# Substitutions in a minibinder against a DksA/TraR zinc finger protein

The target was a zinc finger DksA/TraR C4-type domain-containing protein from Comamonadaceae.

Target sequence: MTHPAPQDSQRWQAIKAKLLQRQEELEREISAARAEIEQDAQNSPEEPGDAAQRLEAKEVRQAELARDQAEHASIGRALARIDAGEYGQCAQCGQSISEQRLLARPESTLCINCKQEAEEHAH

Starting binder sequence: SEEEEEIQEEFREIQRESRRLARLLSGGDYGNEDEMDDLLEDIADKLDDVRRRLKKIKHGGRNYQKYYQRYFSLLDQYDDLKDILEIRRAQ

Folding the sequences together gives this model.
């Protein structure tokens, strides 16, 4: 029944505001990136001899879009954890996520060590 | 191919150095600042080298997209570690 101290909830209010602002920015960036990728698929002529460079740029933009989509999903999870009073605890190991990490990447739900481990398993 | 093998080796080296830096940031309060700076610089140099090598491999293959996705994932880890260190130093 007893909720943790209000200071923990107030502590995260500035971070919540940053996450909401970043979420809006990402939604605009993701929409713009999708439109740009669609426009490139419609191909303009007169780029003689550099098809390889165009293909590289397409792959870079697609990878950047995937990164933005992953960040957007992470923001949603972080906001839910703030609302649930779980923010600041690593979702994998349960240890506190360092304040420095949360200030740098407020969307984080894993401590830096568990993030490294998850990245290794993904590849 | 030979370029792909070198890219994969650099990915492993970047991951190893990033793990080392993450441990230093998690455990140390002092005394390892020069090592952390050296690791950041070395990771950045390797990321630059990987990017140059990616321009040399066969475009349009399915591994090409995976390599760029991995490159950006490692770049994101680098930015994470760099930002944590900068905030720690400002405090």
């Amino acid at each position: 029944m007893t909720h943790p101290a209000p200071q923990d909830s107030q502590r995260w209010q500035a971070i919540k505001a940053k996450l909401l602002q970043r979420q809006e920015e990402l939604e605009r960036e993701i929409s713009a990136a999708r439109a740009e990728i669609e426009q490139d698929a419609q191909n303009s002529p007169e780029e003689p001899g550099d098809a390889a460079q165009r293909l590289e740029a397409k792959e870079v933009r697609q990878a950047e879009l995937a990164r933005d989509q992953a960040e957007h999903a992470s923001i949603g999870r972080a906001l839910a954890r703030i609302d649930a009073g779980e923010y600041g605890q690593c979702a994998q190991c349960g240890q506190s996520i360092s304040e420095q990490r949360l200030l740098a990447r407020p969307e984080s739900t894993l401590c830096i060590n568990c993030k490294q481990e998850a990245e290794e398993h993904a590849h | 191919s030979e370029e792909e093998e070198e890219i994969q080796e650099e990915f492993r080296e970047i991951q190893r150095e990033s793990r080392r830096l993450a441990r230093l940031l998690s455990g140390g309060d002092y005394g390892n600042e020069d090592e952390m700076d050296d690791l950041l610089e070395d990771i950045a140099d390797k990321l630059d080298d990987v990017r140059r090598r990616l321009k040399k491999i066969k475009h349009g293959g399915r591994n090409y997209q995976k390599y760029y996705q991995r490159y950006f994932s490692l770049l994101d880890q680098y930015d994470d570690l760099k930002d944590i260190l900068e905030i720690r130093r400002a405090q």

All structures and outcomes were computed, with predicted interfaces rather than experiments deciding each comparison.

## Introducing Trp76 and Gln84

The first candidate changed binder aspartate 76 to tryptophan and isoleucine 84 to glutamine, both in helix 3. Asp76 had formed salt bridges with target Arg67 and Lys115, while Ile84 lay against target Arg101 and Ile112.

Predicted binding was greatly reduced relative to the starting design, and no reliable complex emerged. Losing a complementary charge or a hydrophobic contact could have been responsible.

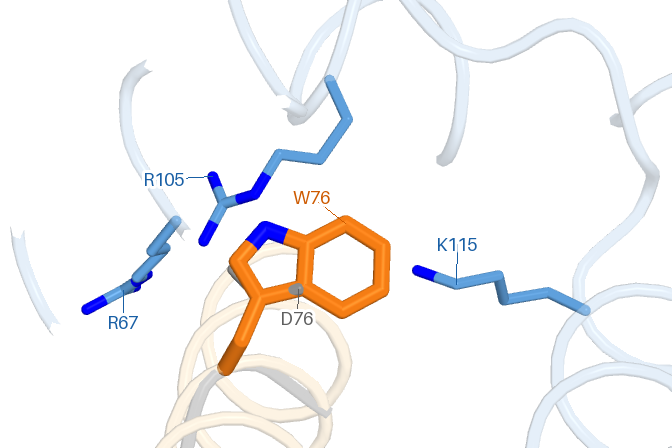
Aspartate 76 to tryptophan, overlaid on the earlier pose near target Arg67, Arg105 and Lys115 (old side chain gray, new orange, target blue). Each close-up shows one of several predicted models, with close polar atoms joined by dashes; only those that persist from model to model count as bonds in the text.

## Introducing Val69 and Arg73

Next, glutamine 69 was changed to valine and serine 73 to arginine. Gln69 had no consistent partner, whereas Ser73 hydrogen-bonded to target Glu119.

The candidate was far inferior by the score, and its placement was uncertain. Although arginine can pair with glutamate, it may have been too long for this site.

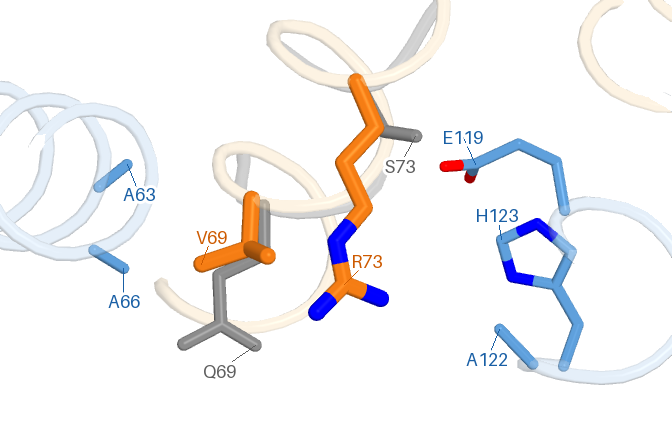
Serine 73 to arginine and glutamine 69 to valine, near target Ala63, Ala66 and Glu119.

## Introducing Thr26 and His88

This candidate combined serine 26 to threonine, in helix 1, with arginine 88 to histidine, in helix 3. Ser26 had hydrogen-bonded to target Asn113, and Arg88 grazed target Gln100.

It was predicted to bind more weakly, leaving the starting design as the running best. No dependable pose was available to explain why.

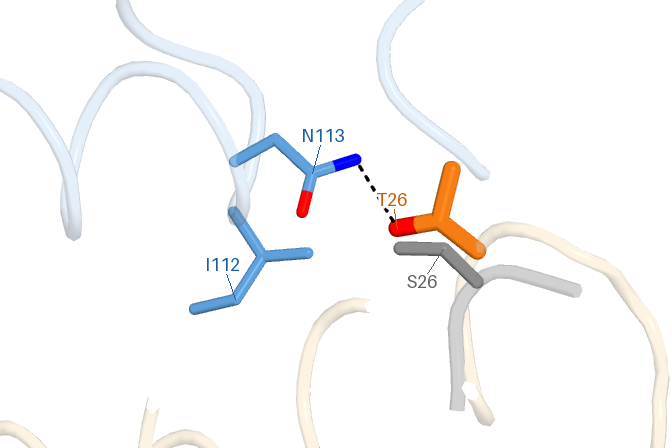
Serine 26 to threonine, beside target Ile112 and Asn113.

## Introducing Ser61, Tyr81 and Gln88

Three substitutions came together: glycine 61 to serine, leucine 81 to tyrosine and arginine 88 to glutamine. Leu81 had rested on target Ile112 and Arg88 brushed target Gln100; Gly61, in a loop, lacked a stable contact.

Predicted binding improved, and this became the running best. Tyr81 retained the packing and hydrogen-bonded to target Gln116, Gln88 settled against target Gln100, and Ser61 stayed unengaged. Tyrosine plausibly suited a site with adjacent nonpolar and polar partners, although its contribution was not isolated.

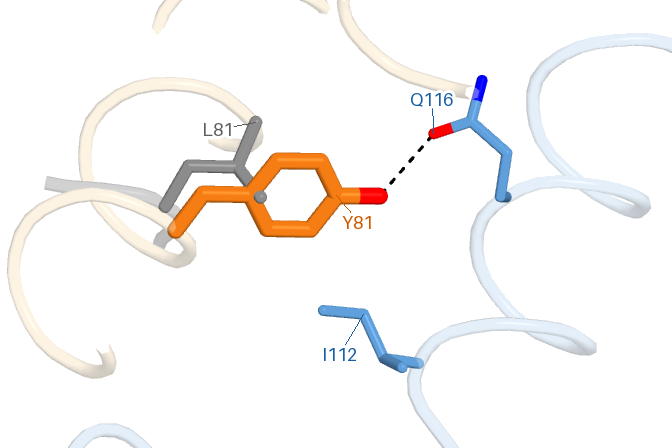
Leucine 81 to tyrosine, with target Ile112 and Gln116.

## Introducing Tyr18, Tyr19, His64 and His91

The substitutions were serine 18 to tyrosine, arginine 19 to tyrosine, tyrosine 64 to histidine and glutamine 91 to histidine. In helix 1, Ser18 had skimmed target Gln116, while Arg19 packed against it and paired with target Glu120. Tyr64 touched target Glu59, and Gln91 hydrogen-bonded to target Gln100.

The set was predicted to be severely damaging and gave no trustworthy pose. Replacing a salt bridge with neighboring bulky rings was one possible cause.

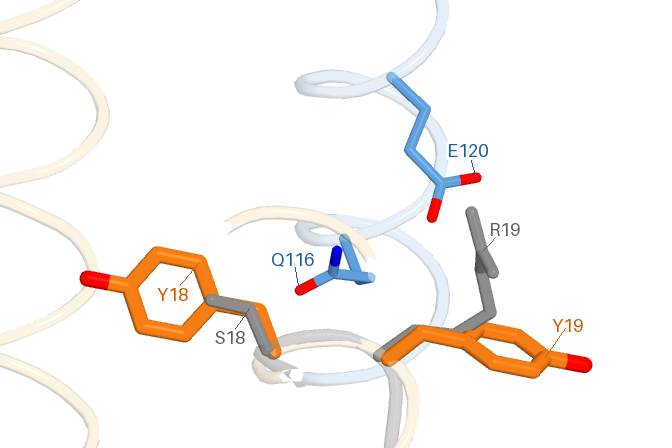
Arginine 19 and serine 18 to tyrosine, overlaid on the earlier pose near target Gln116 and Glu120.

## Introducing Gln26 and Val64

Serine 26 was changed to glutamine and tyrosine 64 to valine. The serine had hydrogen-bonded to target Asn113, and the tyrosine leaned on target Glu59.

The candidate was superior by the score and was carried forward. Gln26 packed against target Ile112 and Asn113, Val64 preserved the Glu59 contact, and binder Tyr68 gained packing with target Val60. Glutamine's longer, flexible side chain may have covered surface that serine and threonine could not.

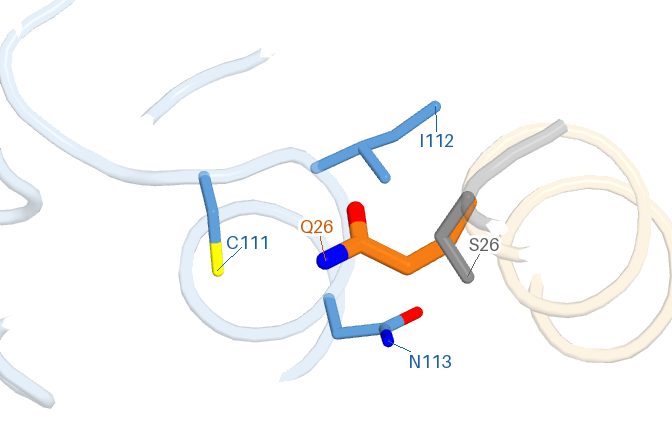
Serine 26 to glutamine, beside target Cys111, Ile112 and Asn113.

## Introducing Phe26, Ser76 and Arg81

This candidate changed glutamine 26 to phenylalanine, aspartate 76 to serine and tyrosine 81 to arginine. Gln26 and Tyr81 had shared target Ile112, also contacting target Asn113 and Gln116 respectively. Asp76 now only grazed target Arg105.

Predicted binding fell sharply. Without a reliable complex, possible crowding by Phe26 could not be separated from the two changes in charge.

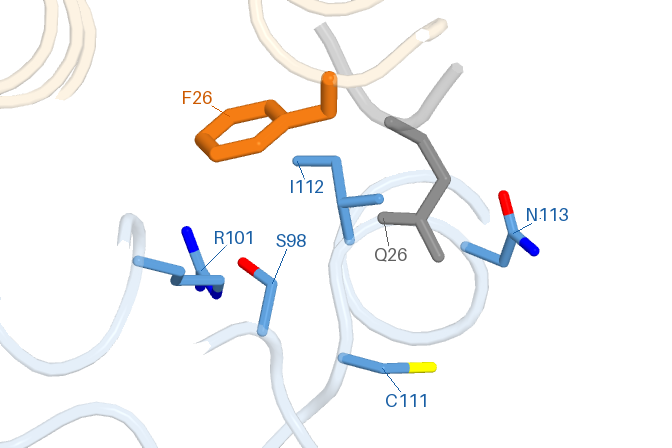
Glutamine 26 to phenylalanine, near target Arg101, Cys111, Ile112 and Asn113.

## Introducing Arg22 and Glu60

Alanine 22 to arginine was paired with glycine 60 to glutamate. Ala22, in helix 1, had nestled against target Ile112 and Gln116, and loop residue Gly60 made a backbone hydrogen bond to target Glu59.

Much weaker binding was predicted, with no settled pose. Arginine may have overfilled a tight space, or the glutamate may have repelled target Glu59.

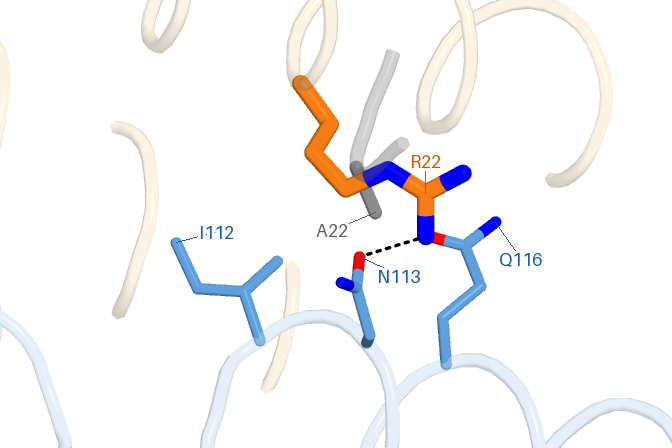
Alanine 22 to arginine, facing target Ile112, Asn113 and Gln116.

## Introducing Tyr22 and His70

Here alanine 22 was changed to tyrosine and arginine 70 to histidine. Ala22 had contacted target Ile112 and Gln116; Arg70 formed a salt bridge with target Glu119 and a hydrogen bond with target His123.

By the score, the result was far inferior. Tyr22 hydrogen-bonded to target Asn113, but binder Leu25 and Gln26 lost their packing on target Ile112, and His70 kept only packing with target His123. The ring apparently gained contacts at its neighbors' expense, consistent with limited room at position 22.

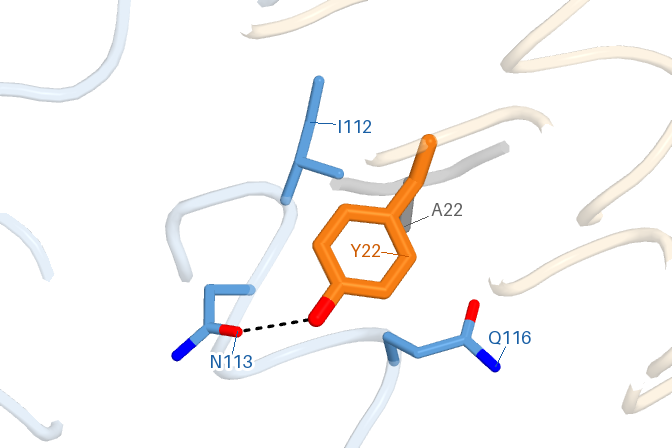
Alanine 22 to tyrosine, with target Ile112, Asn113 and Gln116.

## Introducing Glu79, Ser81, Glu83 and Asn91

The candidate carried aspartate 79 to glutamate, tyrosine 81 to serine, aspartate 83 to glutamate and glutamine 91 to asparagine. Asp79 had brushed target Arg105, with which Asp83 formed a salt bridge. Tyr81 engaged target Ile112 and Gln116, and Gln91 target Gln100.

Predicted binding was reduced. Ser81 scarcely reached target Ile112, Glu83 lay against target Ala104, and Glu79 and Asn91 had no lasting partners. Losing the tyrosine's packing and hydrogen bond probably contributed.

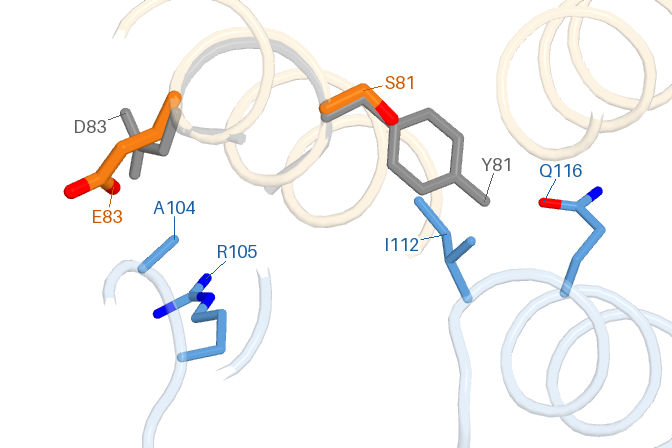
Aspartate 83 to glutamate and tyrosine 81 to serine, near target Ala104, Arg105, Ile112 and Gln116.

## Introducing Lys83 and Met84

Aspartate 83 was changed to lysine and isoleucine 84 to methionine. Asp83 had paired with target Arg105, and Ile84 rested on target Arg101.

Predicted to bind more tightly, this candidate became the running best. Met84 spanned target Gln100, Arg101 and Ile112, while Lys83 packed against target Ala104 despite the like charge of target Arg105 nearby. Flexible yet nonpolar, methionine may have added enough packing to outweigh the lost salt bridge.

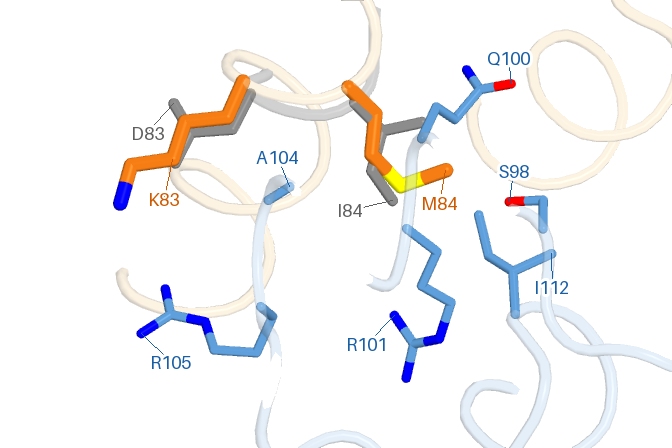
Isoleucine 84 to methionine and aspartate 83 to lysine, with target Gln100, Arg101, Ala104, Arg105 and Ile112.

## Introducing Ala59, Ile65, Val69 and Asp77

The next substitutions were histidine 59 to alanine, glutamine 65 to isoleucine, glutamine 69 to valine and glutamine 77 to aspartate. Loop residue His59 had contacted target Leu55, Glu56 and Glu59. Along helix 3, Gln65 touched target Gln62, Gln69 touched target Ala63 and Ala66, and Gln77 hydrogen-bonded to target Gln116.

The combination was predicted to be advantageous, and all four were retained. Ala59 still met target Leu55 and Glu56, Ile65 covered target Glu59 and Gln62, and Val69 sat on target Ala63. Asp77 kept the hydrogen bond and added a salt bridge to target Lys115. Either that charge pair or the nonpolar packing could explain the gain. Val69's presence here suggested that Arg73 had caused their earlier joint loss.

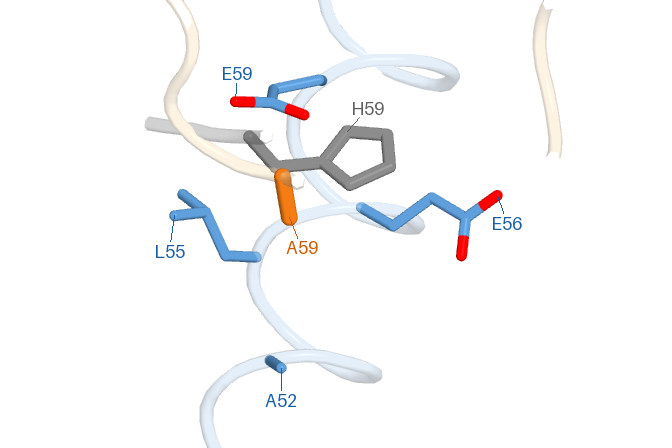
Histidine 59 to alanine, near target Ala52, Leu55, Glu56 and Glu59.

## Introducing Asn15 and Phe76

Glutamine 15 to asparagine accompanied aspartate 76 to phenylalanine. Gln15 had hydrogen-bonded to target Gln116, and Asp76 formed a salt bridge with target Arg67.

This candidate was inferior by the score. Asn15 made only glancing contacts. Phe76 packed against target Arg67 and Arg105, but binder Asp80 lost its salt bridge to the latter. Aromatic packing seemed a poor replacement for charge pairing, though the shorter Asn15 may also have mattered.

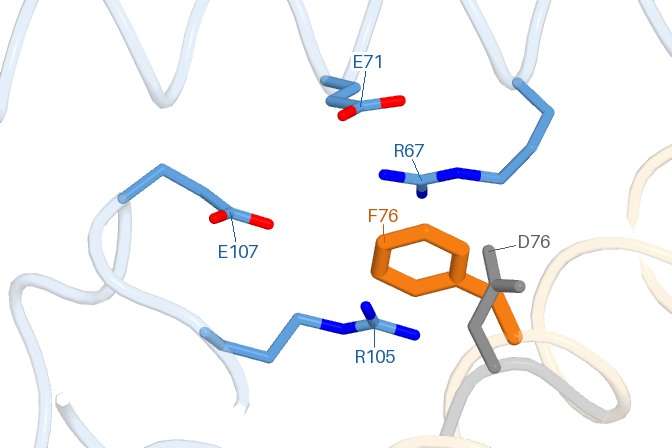
Aspartate 76 to phenylalanine, near target Arg67 and Arg105.

## Introducing Thr61, Met72, Glu76 and Lys80

This candidate changed serine 61 to threonine, phenylalanine 72 to methionine, aspartate 76 to glutamate and aspartate 80 to lysine. Ser61 had skimmed target Glu59, and Phe72 lay across target Ala63, Glu64 and Arg67. Asp76 and Asp80 paired with target Arg67 and Arg105 respectively.

Predicted binding was greatly reduced, and the binder could not be placed reliably. Charge reversal opposite target Arg105 and removal of the ring were both plausible causes.

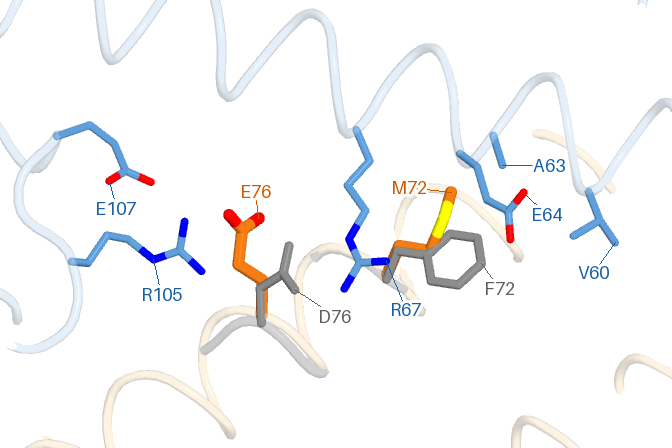
Phenylalanine 72 to methionine and aspartate 76 to glutamate, overlaid on the earlier pose near target Ala63, Glu64, Arg67 and Arg105.

## Introducing Val65 and Arg81

Isoleucine 65 was changed to valine and tyrosine 81 to arginine. Ile65 had touched target Glu59 and Gln62, while Tyr81 bridged target Ile112 and Gln116.

Predicted binding was essentially unchanged, so the running best stood. Val65 kept only the contact with target Glu59. Arg81 reproduced both tyrosine interactions, presumably because it too combines a long body with a polar tip. The earlier loss involving Arg81 therefore more likely reflected Phe26 or Ser76.

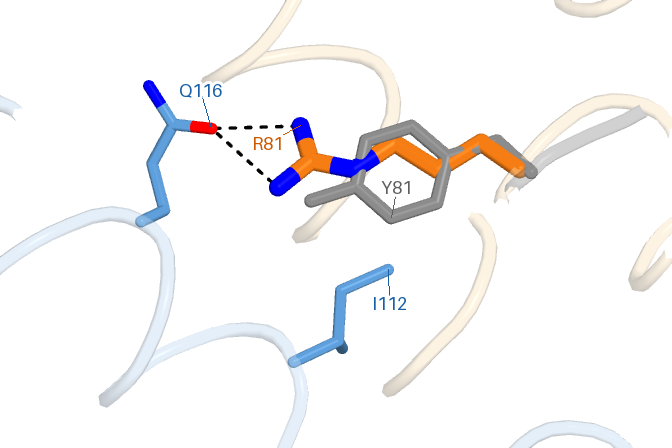
Tyrosine 81 to arginine, beside target Ile112 and Gln116.

## Introducing Met55, Met72, Asn76 and Trp83

The substitutions were lysine 55 to methionine, phenylalanine 72 to methionine, aspartate 76 to asparagine and lysine 83 to tryptophan. Lys55, in helix 2, had grazed target Glu56. Phe72 and Asp76 both engaged target Arg67, and Lys83 touched target Ala104.

The candidate was predicted to bind far more weakly, and its pose was unresolved. This second large loss involving positions 72 and 76 suggested that the ring, the aspartate or both mattered.

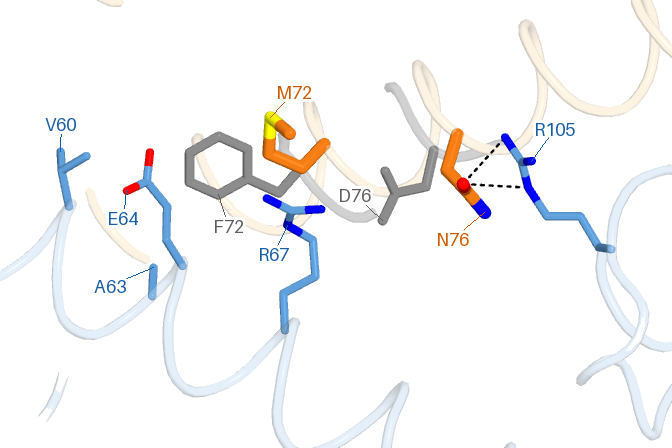
Phenylalanine 72 to methionine and aspartate 76 to asparagine, near target Ala63, Glu64, Arg67 and Arg105.

## Introducing Lys15, Met25, Ala75 and Tyr88

This candidate combined glutamine 15 to lysine, leucine 25 to methionine, leucine 75 to alanine and glutamine 88 to tyrosine. Gln15 had hydrogen-bonded to target Gln116, and Leu25 rested on target Ile112. Leu75 and Gln88 lightly touched target Arg67 and Gln100 respectively.

The set was predicted to be tolerated, with no clear gain, and was not retained. Lys15 kept the hydrogen bond and paired with target Glu119, but binder Arg70 lost its own bridge to that residue, so the effects may have cancelled. Met25 and Tyr88 made marginal contacts, and Ala75 no steady one.

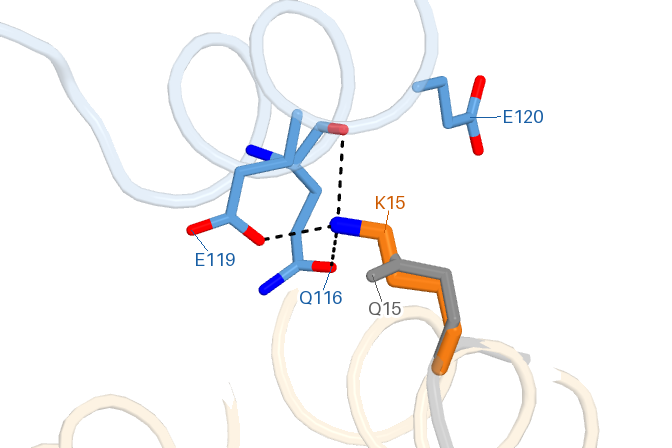
Glutamine 15 to lysine, with target Gln116, Glu119 and Glu120.

## The retained substitutions and the target's preferences

The best design overall was predicted to bind far more tightly than the start, with a confidently modelled interface. It had acquired Gln26, Ala59, Ser61, Val64, Ile65, Val69, Asp77, Tyr81, Lys83, Met84 and Gln88.

Final binder sequence: SEEEEEIQEEFREIQRESRRLARLLQGGDYGNEDEMDDLLEDIADKLDDVRRRLKKIKAGSRNVIKYYVRYFSLLDDYDDYKKMLEIQRAQ

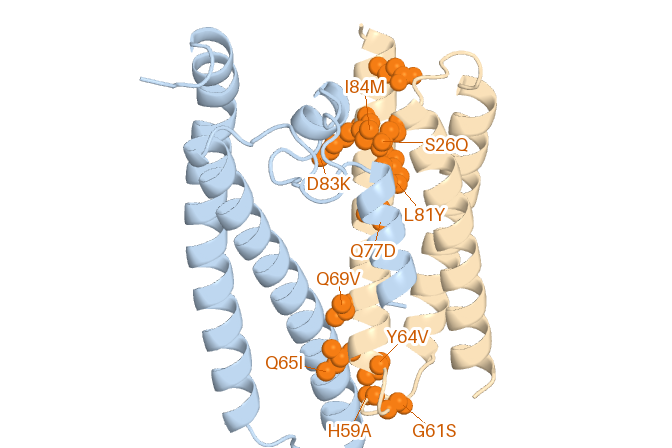
The final complex, with the target pale blue, the binder pale orange and side chains differing from the start as orange spheres.

Because substitutions always came in groups, preferences at single positions remained inferences. The predictions favored enclosing target Ile112 with a small residue at binder position 22, a nonpolar one at 25, glutamine at 26 and methionine at 84. Position 81 suited tyrosine or arginine, each able to pack there while hydrogen-bonding to target Gln116.

Along helix 3, the predictions favored aspartates at 76, 77 and 80, facing target Arg67, Lys115 and Arg105 respectively. They also favored compact nonpolar residues at 64, 65 and 69 and phenylalanine at 72, lining the target helix from Glu59 to Arg67. Binder Arg19 and Arg70 complemented target Glu120 and Glu119, whereas position 83 did not need its salt bridge.

The predictions disfavored candidates with bulky residues at 22 or 73, threonine or phenylalanine at 26, serine at 81, glutamine at 84 or a positive charge at 80, as well as every candidate that replaced Arg19, Arg70, Phe72 or Asp76.